Editing a minibinder against an ankyrin from Stackebrandtia nassauensis

Target sequence: MSSEEQAELDERLFTAVNDDDVDAAKALVKQGANVNALDDRHDTPWLVTGVTGSVDMLEALLPGEPDVTIRNRFGGTSLIPACERGHADYVAAVLERTDVDVDHVNDLGWTGLLEAVVLGDGSDPYQEIVASLIYHDADVNLADADGVTPLAHARQRGQDTVAKLLTEAGARE

Starting binder sequence: MKEFTPKEARKFANRANDKELIYFAKAMPFVEEYFGKDFADKAKEILRENDPETAREKIEELFSEHGLTFDEDLEKLRDEYGY

Here is the predicted structure of the unmutated complex.
């Protein structure tokens, strides 16, 4: 395949992913589109799945062997924006289906757990995210770079159920 | 104007419960790119110099002075940058 043909495939995959066109993405991956292709914003087709929270798209891209260590413009993996945006089903799927680092730290010094607490609202999707992270062995005491723990953040924000999940898992302030 | 560092965004987030304002602080490099340097410089000053409730009010005023609405135009920035 020529480099022009590859670039065209990769561009079409980005379009399919951004449009949440799962059938097109499956076909393009079979044709050899690169799920790890970087765009000029430092995104990949794989990273976009964390922003959209599409489990079906995650599944469509898995055969293309995504590199789960590639970081977006915030220094995060696909896990972190999914935690921030409350995509609970996506978080469960990416932790089950890949070896993404549950405790990856972004450029702000936040993990997916810290993002879910700080930028979440303690509602059911965020409670599910916290439970999934705990189930997959997230370090519930991994503080931000200023030493503020996930539990301290949850209590500051009145997230009583999240705080309970964290304390039951061994979290301290 | 000095760059608004990840450390500054994190310190703001530790004192704030306003998630849209926390997103705004976290996304400051994109704020500069999307709304321009003068806008971003004023926003940085507001976030640095005020408690979160006062900062929210002043940020809304900054948006209004430029014909923008904080919640609507922040969401447009998020859509543009996939954030």
């Amino acid at each position: 395949m020529s480099s022009e043909e590859q670039a065209e495939l990769d561009e079409r995959l980005f379009t399919a992913v951004n449009d949440d066109d799962v059938d097109a993405a499956k076909a393009l991956v079979k044709q050899g589109a690169n799920v790890n292709a970087l765009d000029d914003r430092h995104d990949t087709p794989w990273l976009v799945t964390g922003v959209t929270g599409s489990v079906d798209m995650l599944e469509a891209l898995l055969p293309g062997e995504p590199d789960v260590t590639i970081r977006n413009r915030f220094g995060g993996t696909s896990l972190i924006p999914a935690c921030e945006r409350g995509h609970a089903d996506y978080v469960a799927a990416v932790l089950e289906r890949t070896d993404v680092d549950v405790d990856h730290v972004n450029d702000l010094g936040w993990t997916g757990l810290l993002e879910a607490v700080v930028l979440g609202d303690g509602s059911d999707p965020y409670q599910e995210i916290v439970a999934s992270l705990i189930y997959h062995d997230a370090d519930v005491n991994l503080a931000d770079a200023d030493g503020v723990t996930p539990l301290a953040h949850a209590r500051q924000r009145g997230q009583d159920t999240v705080a309970k999940l964290l304390t039951e898992a061994g979290a301290r302030e | 104007m000095k760059e608004f560092t990840p450390k500054e965004a994190r310190k703001f987030a530790n004192r704030a419960n306003d998630k849209e304002l926390i997103y705004f602080a976290k996304a400051m490099p994109f704020v500069e790119e999307y709304f321009g340097k003068d806008f971003a410089d004023k926003a940085k000053e507001i976030l640095r110099e005020n408690d979160p409730e006062t900062a929210r009010e002043k940020i809304e005023e900054l948006f209004s002075e430029h014909g923008l609405t904080f919640d609507e135009d922040l969401e447009k920035l998020r859509d543009e940058y996939g954030y």

All structures and effects on binding described here were computed, and none was tested experimentally.

The first design made the binder edits Lys11Arg, Ala16Ser and Ala27Met, and was predicted to bind more tightly than the starting sequence. In helix 2, Ala27 had only grazed target Phe74, whereas the longer, nonpolar methionine packed against the ring. Ser16 kept alanine's backbone hydrogen bond to target Arg157, and Arg11 made no lasting contact. The added packing was a plausible explanation, though no edit was tried alone. This design became the reference, the best so far and the basis for further edits.

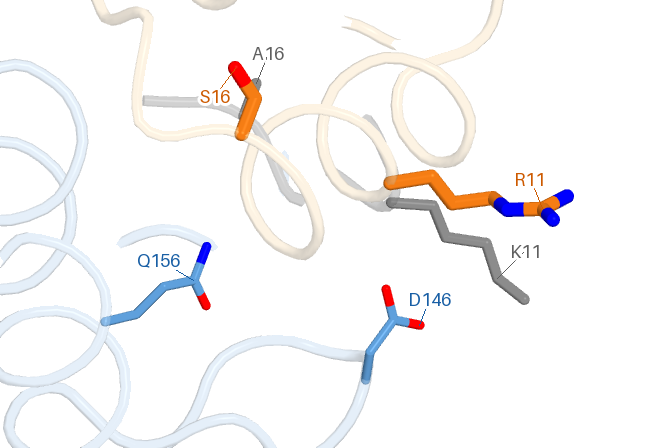
Ala16Ser and Lys11Arg with target Asp146 and Gln156, with old side chains in gray, new ones in orange and target residues in blue. Throughout, dashed lines are the polar contacts of just the one model drawn; the text follows the consensus of the predictions, so the two can differ.

With Ala13Asn and Glu33Tyr in place, predicted binding fell sharply, and the binder could not be placed reliably. In the reference, Ala13 in helix 1 lay against target Trp110 while making backbone hydrogen bonds to Gln156 and Arg157, and binder Glu33 formed a salt bridge with target Arg73. Crowding at position 13, loss of that charge pair, or both could have been responsible.

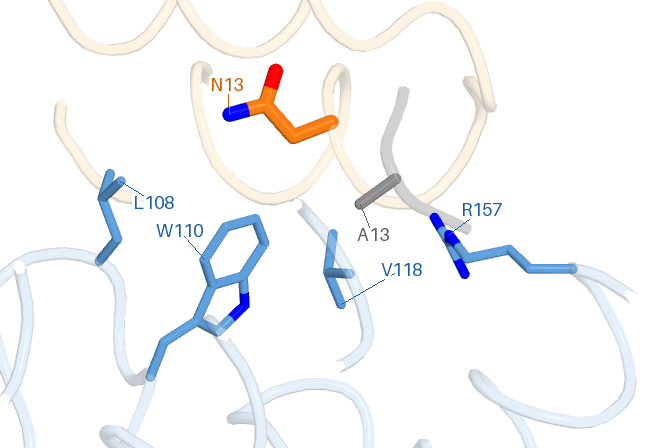
Ala13Asn with target Leu108, Trp110, Val118 and Arg157.

The Tyr83Asn variant was predicted to bind more avidly than the reference, and replaced it. At the binder's C-terminus, tyrosine had hydrogen-bonded to target Asp43 and rested against Asp43, Asn72 and Phe74. Asparagine kept the hydrogen bond and the contact with Asn72. A compact amide may have suited this partly polar patch better than a bulky ring, although the contacts alone did not explain the gain.

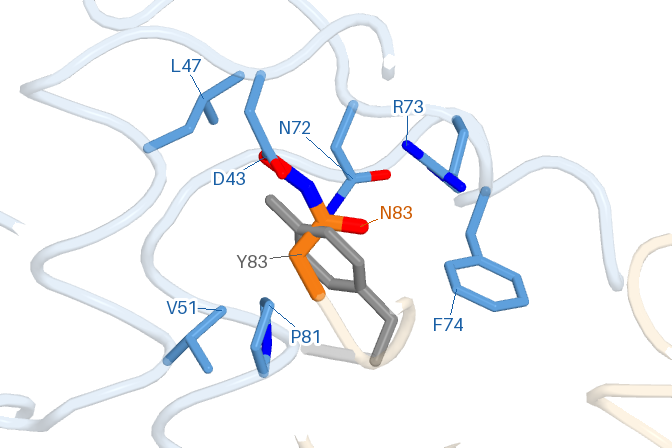
Tyr83Asn with target Asp43, Asn72, Arg73 and Phe74.

Putting Lys19Pro, Tyr81Phe and Asn83His into the binder gave what was predicted to be a much poorer design. Lys19 had touched target Leu119 and Asp121, but proline reached only Leu119. Phe81 made a backbone hydrogen bond to target Arg73 in place of tyrosine's packing, and His83 traded target Asp43 and Asn72 for Phe74. Binder Tyr23 also left target Leu119, and binder Glu80 lost its salt bridge to target Arg41. The changes were too widespread to blame on one edit.

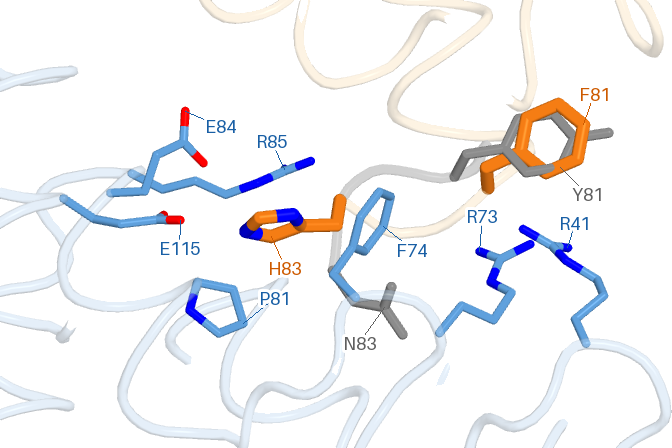
Asn83His and Tyr81Phe with target Arg41, Arg73, Phe74 and Pro81.

For the design carrying Lys26Val, Arg78Asp and Asp79Tyr, computed affinity was lower than for the reference. Lys26 in helix 2 had done two jobs, laying its hydrocarbon stem against target Phe74 and Leu108 and pairing its charge with Glu115. Valine touched target Leu108 and Trp110 but could form no salt bridge. In helix 5, Asp78 paired with target Arg85 at the expense of arginine's bridge to Glu84, while Tyr79 found no steady partner. Giving up two bridges to the target's glutamates may have outweighed the new one.

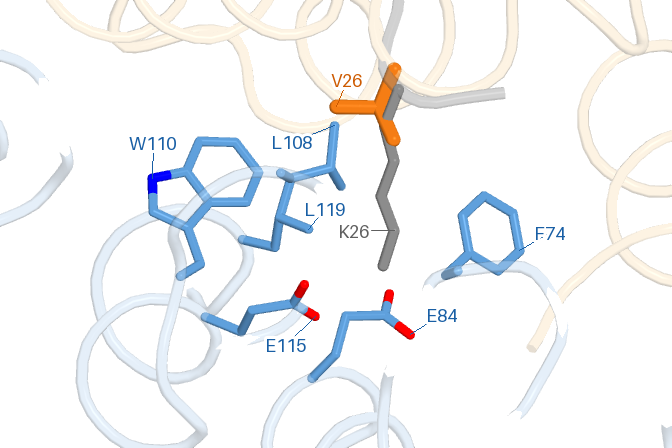
Lys26Val with target Phe74, Leu108, Trp110 and Glu115.

Next came Arg11Met, Asp79Ser and Glu80Ser, which were predicted to reduce binding. Binder positions 11 and 79 had hardly touched the target and made no steady contact afterward. Glu80 had held target Arg41 through a salt bridge and a backbone hydrogen bond, whereas the short, neutral serine only brushed it. That loss was the most visible candidate for the decline.

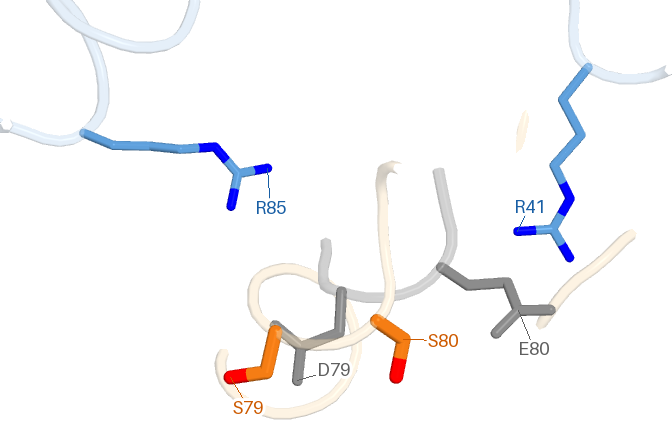
Glu80Ser and Asp79Ser with target Arg41 and Arg85.

The sequence containing Lys26Pro was expected to bind far more loosely, and yielded no trustworthy complex. This single edit removed the lysine that spanned target Phe74, Leu108 and Glu115. Proline also lacks the backbone amide hydrogen needed within a helix, so it may have distorted helix 2 as well as removing those contacts.

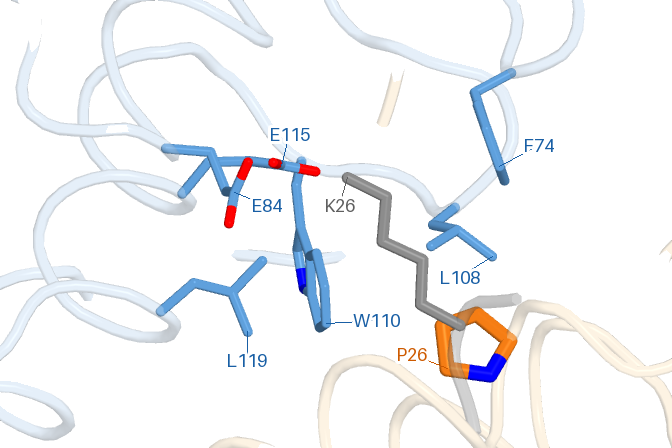
Lys26Pro with target Phe74, Leu108 and Glu115.

With Ile22Val, Tyr23Ile and Lys26Asn in place, modeled binding dropped steeply. All three shortened side chains on helix 2. Val22 kept target Leu119 but lost Val118, Ile23 kept Leu119 but lost Glu84, and Asn26 kept Leu108 but lost Phe74 and the Glu115 salt bridge. New charge pairs appeared elsewhere, apparently without compensating. Like the other replacements for Lys26, this result suggested that its length and charge were useful, though the accompanying edits could also have contributed.

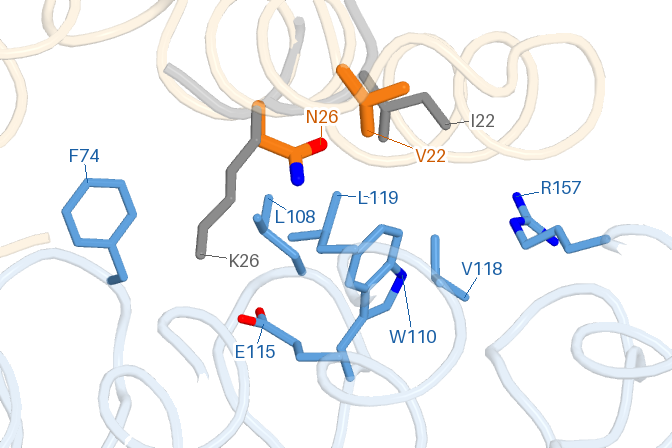
Lys26Asn and Ile22Val with target Phe74, Leu108, Glu115, Val118 and Leu119.

The variant combining Ser16Ala and Lys19Pro was expected to bind much less avidly than the reference. Ala16, the original loop residue, kept the backbone hydrogen bond to target Arg157 and added one to Gln156. Pro19 again lost target Asp121, binder Tyr23 again left target Leu119, and binder Asn17 lost its bond to the backbone of target Gln156. The recurring pattern suggested that proline altered how the start of helix 2 sat.

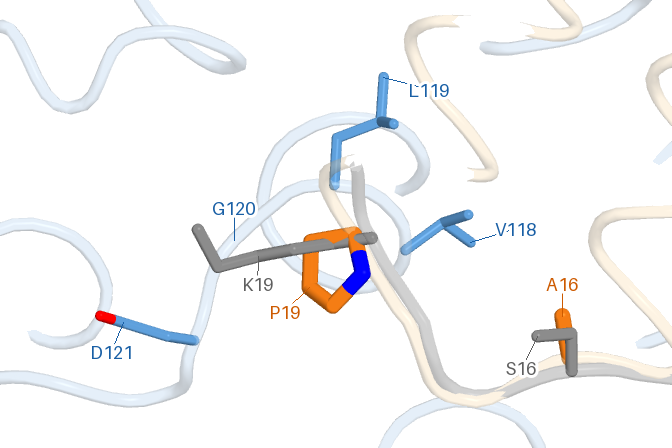
Lys19Pro and Ser16Ala with target Val118, Leu119 and Asp121.

Asn14Tyr, Arg78Ile and Asn83Gln together were predicted to make a poorer binder. Where Asn14 had only skimmed the surface, tyrosine hydrogen-bonded to target Asp144 and Asp146 and packed on Val148 and His153. Gln83 left target Asp43 and Asn72 for Phe74, Pro81, Arg85 and Glu115. However, Ile78 lost arginine's bridge to target Glu84 and most contact with Arg85, while binder Asn17 and Ile22 also lost contacts. Extra contacts at two edited sites did not guarantee a better interface overall.

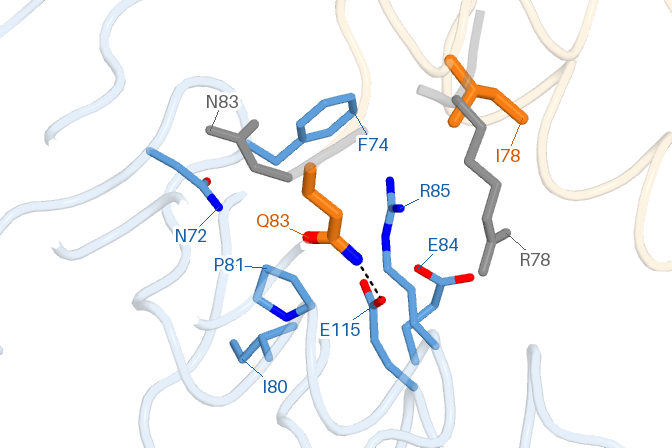
Asn83Gln and Arg78Ile with target Phe74, Pro81, Glu84, Arg85 and Glu115.

For Pro6Thr alone, predicted affinity was lower than for the reference. Proline in helix 1 had lightly touched target Asp107 and Leu108, and threonine packed on Leu108, so the local contacts offered no explanation. Farther away, binder Tyr23 lost target Leu119 and binder Glu80 lost its bridge to target Arg41. Proline's rigidity near the start of a helix may have helped position the binder.

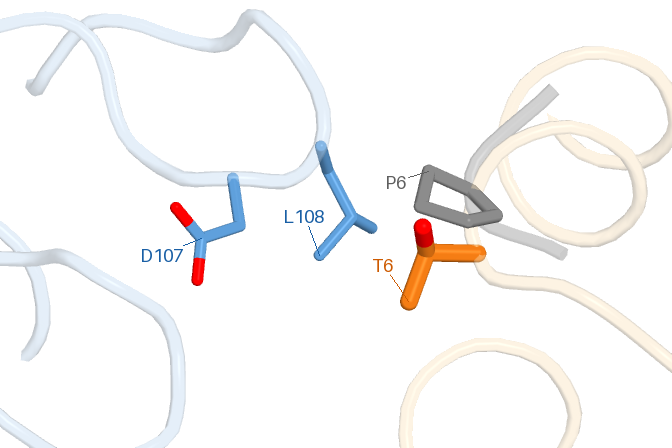
Pro6Thr with target Asp107 and Leu108.

The prediction for Arg11Lys, Asn14Arg and His66Tyr was enhanced binding, and this design became the reference. Arg14 turned asparagine's glancing contacts into packing on target Val148 and a backbone hydrogen bond to Gln156. Its charge might also have suited the nearby target aspartates, although no salt bridge appeared. Neither the restored Lys11 nor Tyr66 in helix 4 made steady contact, so Arg14 was a plausible but unproven source of the gain.

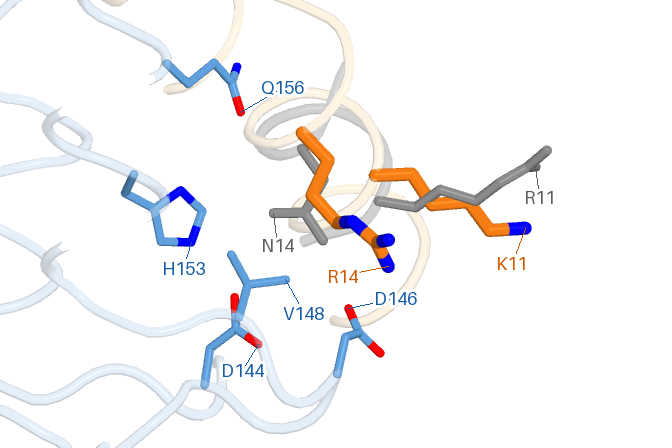
Asn14Arg and Arg11Lys with target Asp146, Val148 and Gln156.

The sequence containing Arg78Asp and Tyr81Gln was predicted to bind far more loosely, with no dependable placement on the target. Arg78 had bridged to target Glu84 and packed on Arg85 despite their like charges, while Tyr81 lay against target Arg73. Aspartate could have been repelled by Glu84, and glutamine offered less nonpolar surface than tyrosine. Every design replacing Arg78 had fared worse, but always with other edits present.

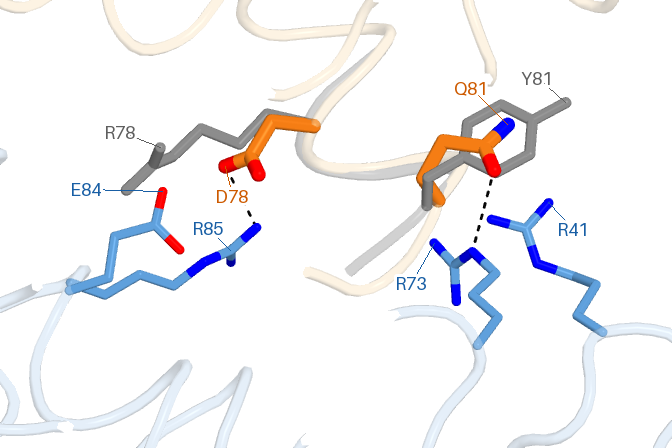
Tyr81Gln and Arg78Asp with target Arg41, Arg73, Glu84 and Arg85.

With Arg14Asn, Lys19Pro and Tyr34Lys in place, computed binding fell a long way. Asn14 exchanged packing on target Val148 for a hydrogen bond to Asp146, and position 34 had no steady contact before or after. Pro19 still touched target Leu119, but binder Tyr23 once more did not. Asn14 had been present in earlier references, so suspicion fell mainly on proline, now shared by three much weaker predictions.

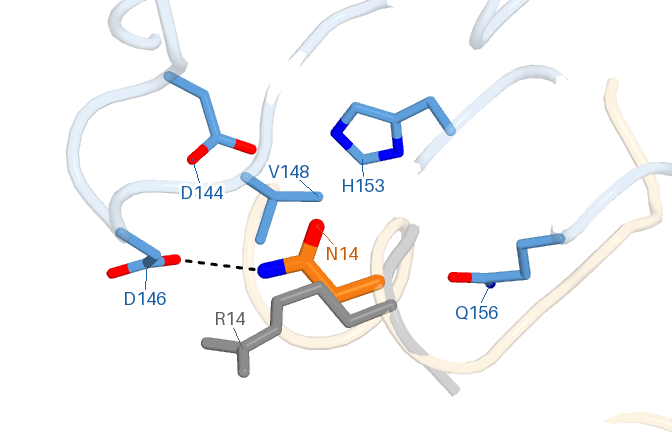
Arg14Asn with target Asp146, Val148 and Gln156.

The variant with Arg14Val, Phe30Tyr and Asn83Ile was expected to bind far less avidly, and its position on the target was unresolved. In the reference, Arg14 had touched target Val148, Phe30 had packed on target Arg73 and Phe74, and Asn83 had also met Phe74. A shorter side chain at 14, an added hydroxyl at 30 or a nonpolar terminus could each have been costly, and their effects could not be separated.

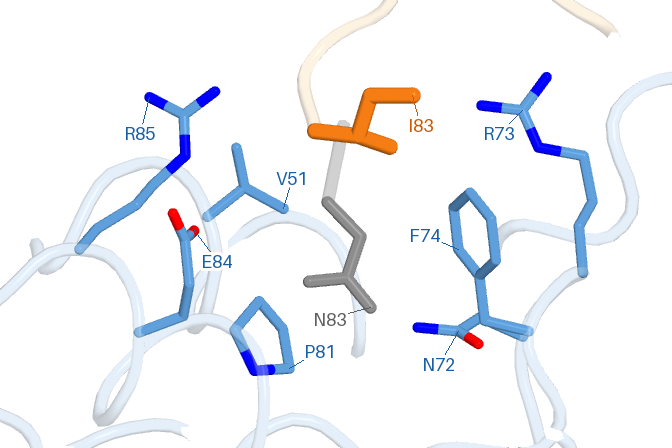
Asn83Ile with target Asn72, Arg73, Phe74 and Pro81.

Tyr23Gln and Tyr81Leu gave what was predicted to be a better binder, which became the reference. Gln23 preserved the packing on target Leu119, and Leu81 kept target Arg73 while also reaching Phe74. Binder Lys26 gained a salt bridge to target Glu84, and binder Glu75 and Asp79 both paired with target Arg85, although binder Arg78 lost its backbone hydrogen bond there. Removing the two rings may have let helices 2 and 5 settle more favorably.

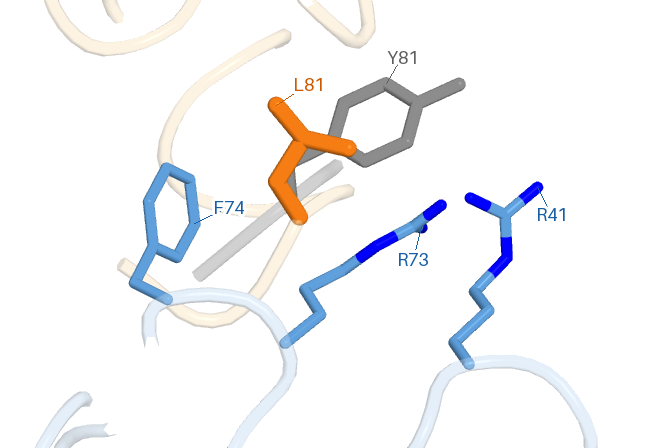
Tyr81Leu with target Arg41, Arg73 and Phe74.

For Ala13Arg, modeled affinity was far below that of the reference, and no credible complex emerged. Alanine had fitted against target Trp110, with backbone hydrogen bonds to Gln156 and Arg157. This single edit, together with the earlier design containing Asn13, suggested that the site had little room for anything larger.

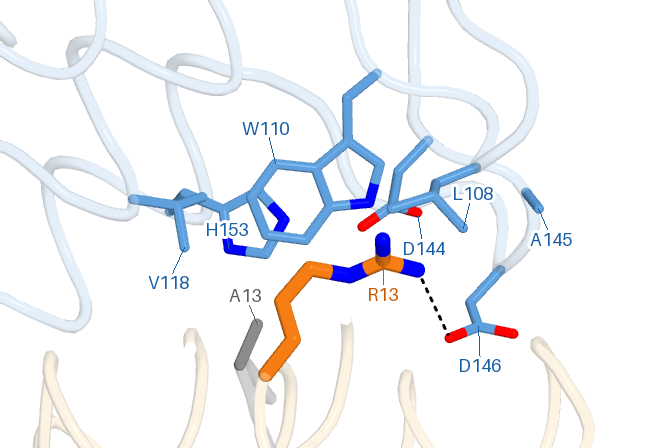
Ala13Arg with target Leu108, Trp110, Val118 and Asp146.

The best design overall was the one that introduced Tyr23Gln and Tyr81Leu, carrying forward Asn14Arg, Ala16Ser, Ala27Met, His66Tyr and Tyr83Asn. It was predicted to bind far better than the starting sequence, with a confidently modeled interface.

Final binder sequence: MKEFTPKEARKFARRSNDKELIQFAKMMPFVEEYFGKDFADKAKEILRENDPETAREKIEELFSEYGLTFDEDLEKLRDELGN

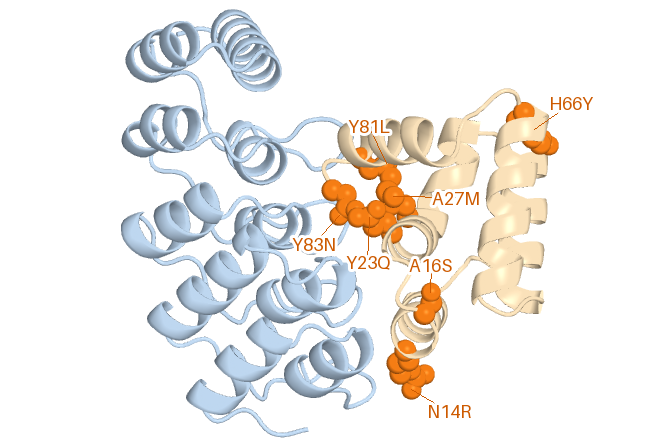
The whole final complex, with the target in pale blue, the binder in pale orange and side chains that differ from the start as orange spheres.

On helix 1 and the following loop, the predictions favored a small residue at binder position 13 against target Trp110, and proline at 6 beside target Leu108. The best design also used Arg10 to pair with target Asp146, Arg14 to reach target Val148, and Ser16 and Asn17 to hold the target's Gln156 and Arg157 region.

On helix 2, they favored a long, positive side chain at 26, able to pack on target Phe74 and Leu108 while reaching Glu84 and Glu115. Around it, binder Ile22 covered target Trp110, Val118 and Leu119, Lys19 and Gln23 flanked Leu119, and Met27 and Phe30 supplied nonpolar surface for target Phe74. Binder Glu33 paired with target Arg73.

Toward the C-terminus, the favored design placed Arg78 opposite target Glu84, acidic residues at 75 and 79 opposite target Arg85, and leucine at 81 and a compact asparagine at 83 beside target Phe74. The predictions argued against enlarging position 13, putting proline at 19 or 26, and shortening the side chains at 22 and 26 or removing the positive charge at 78. Apart from the warnings against Arg13 and Pro26, these cautions rested on designs with several edits and were correspondingly less certain.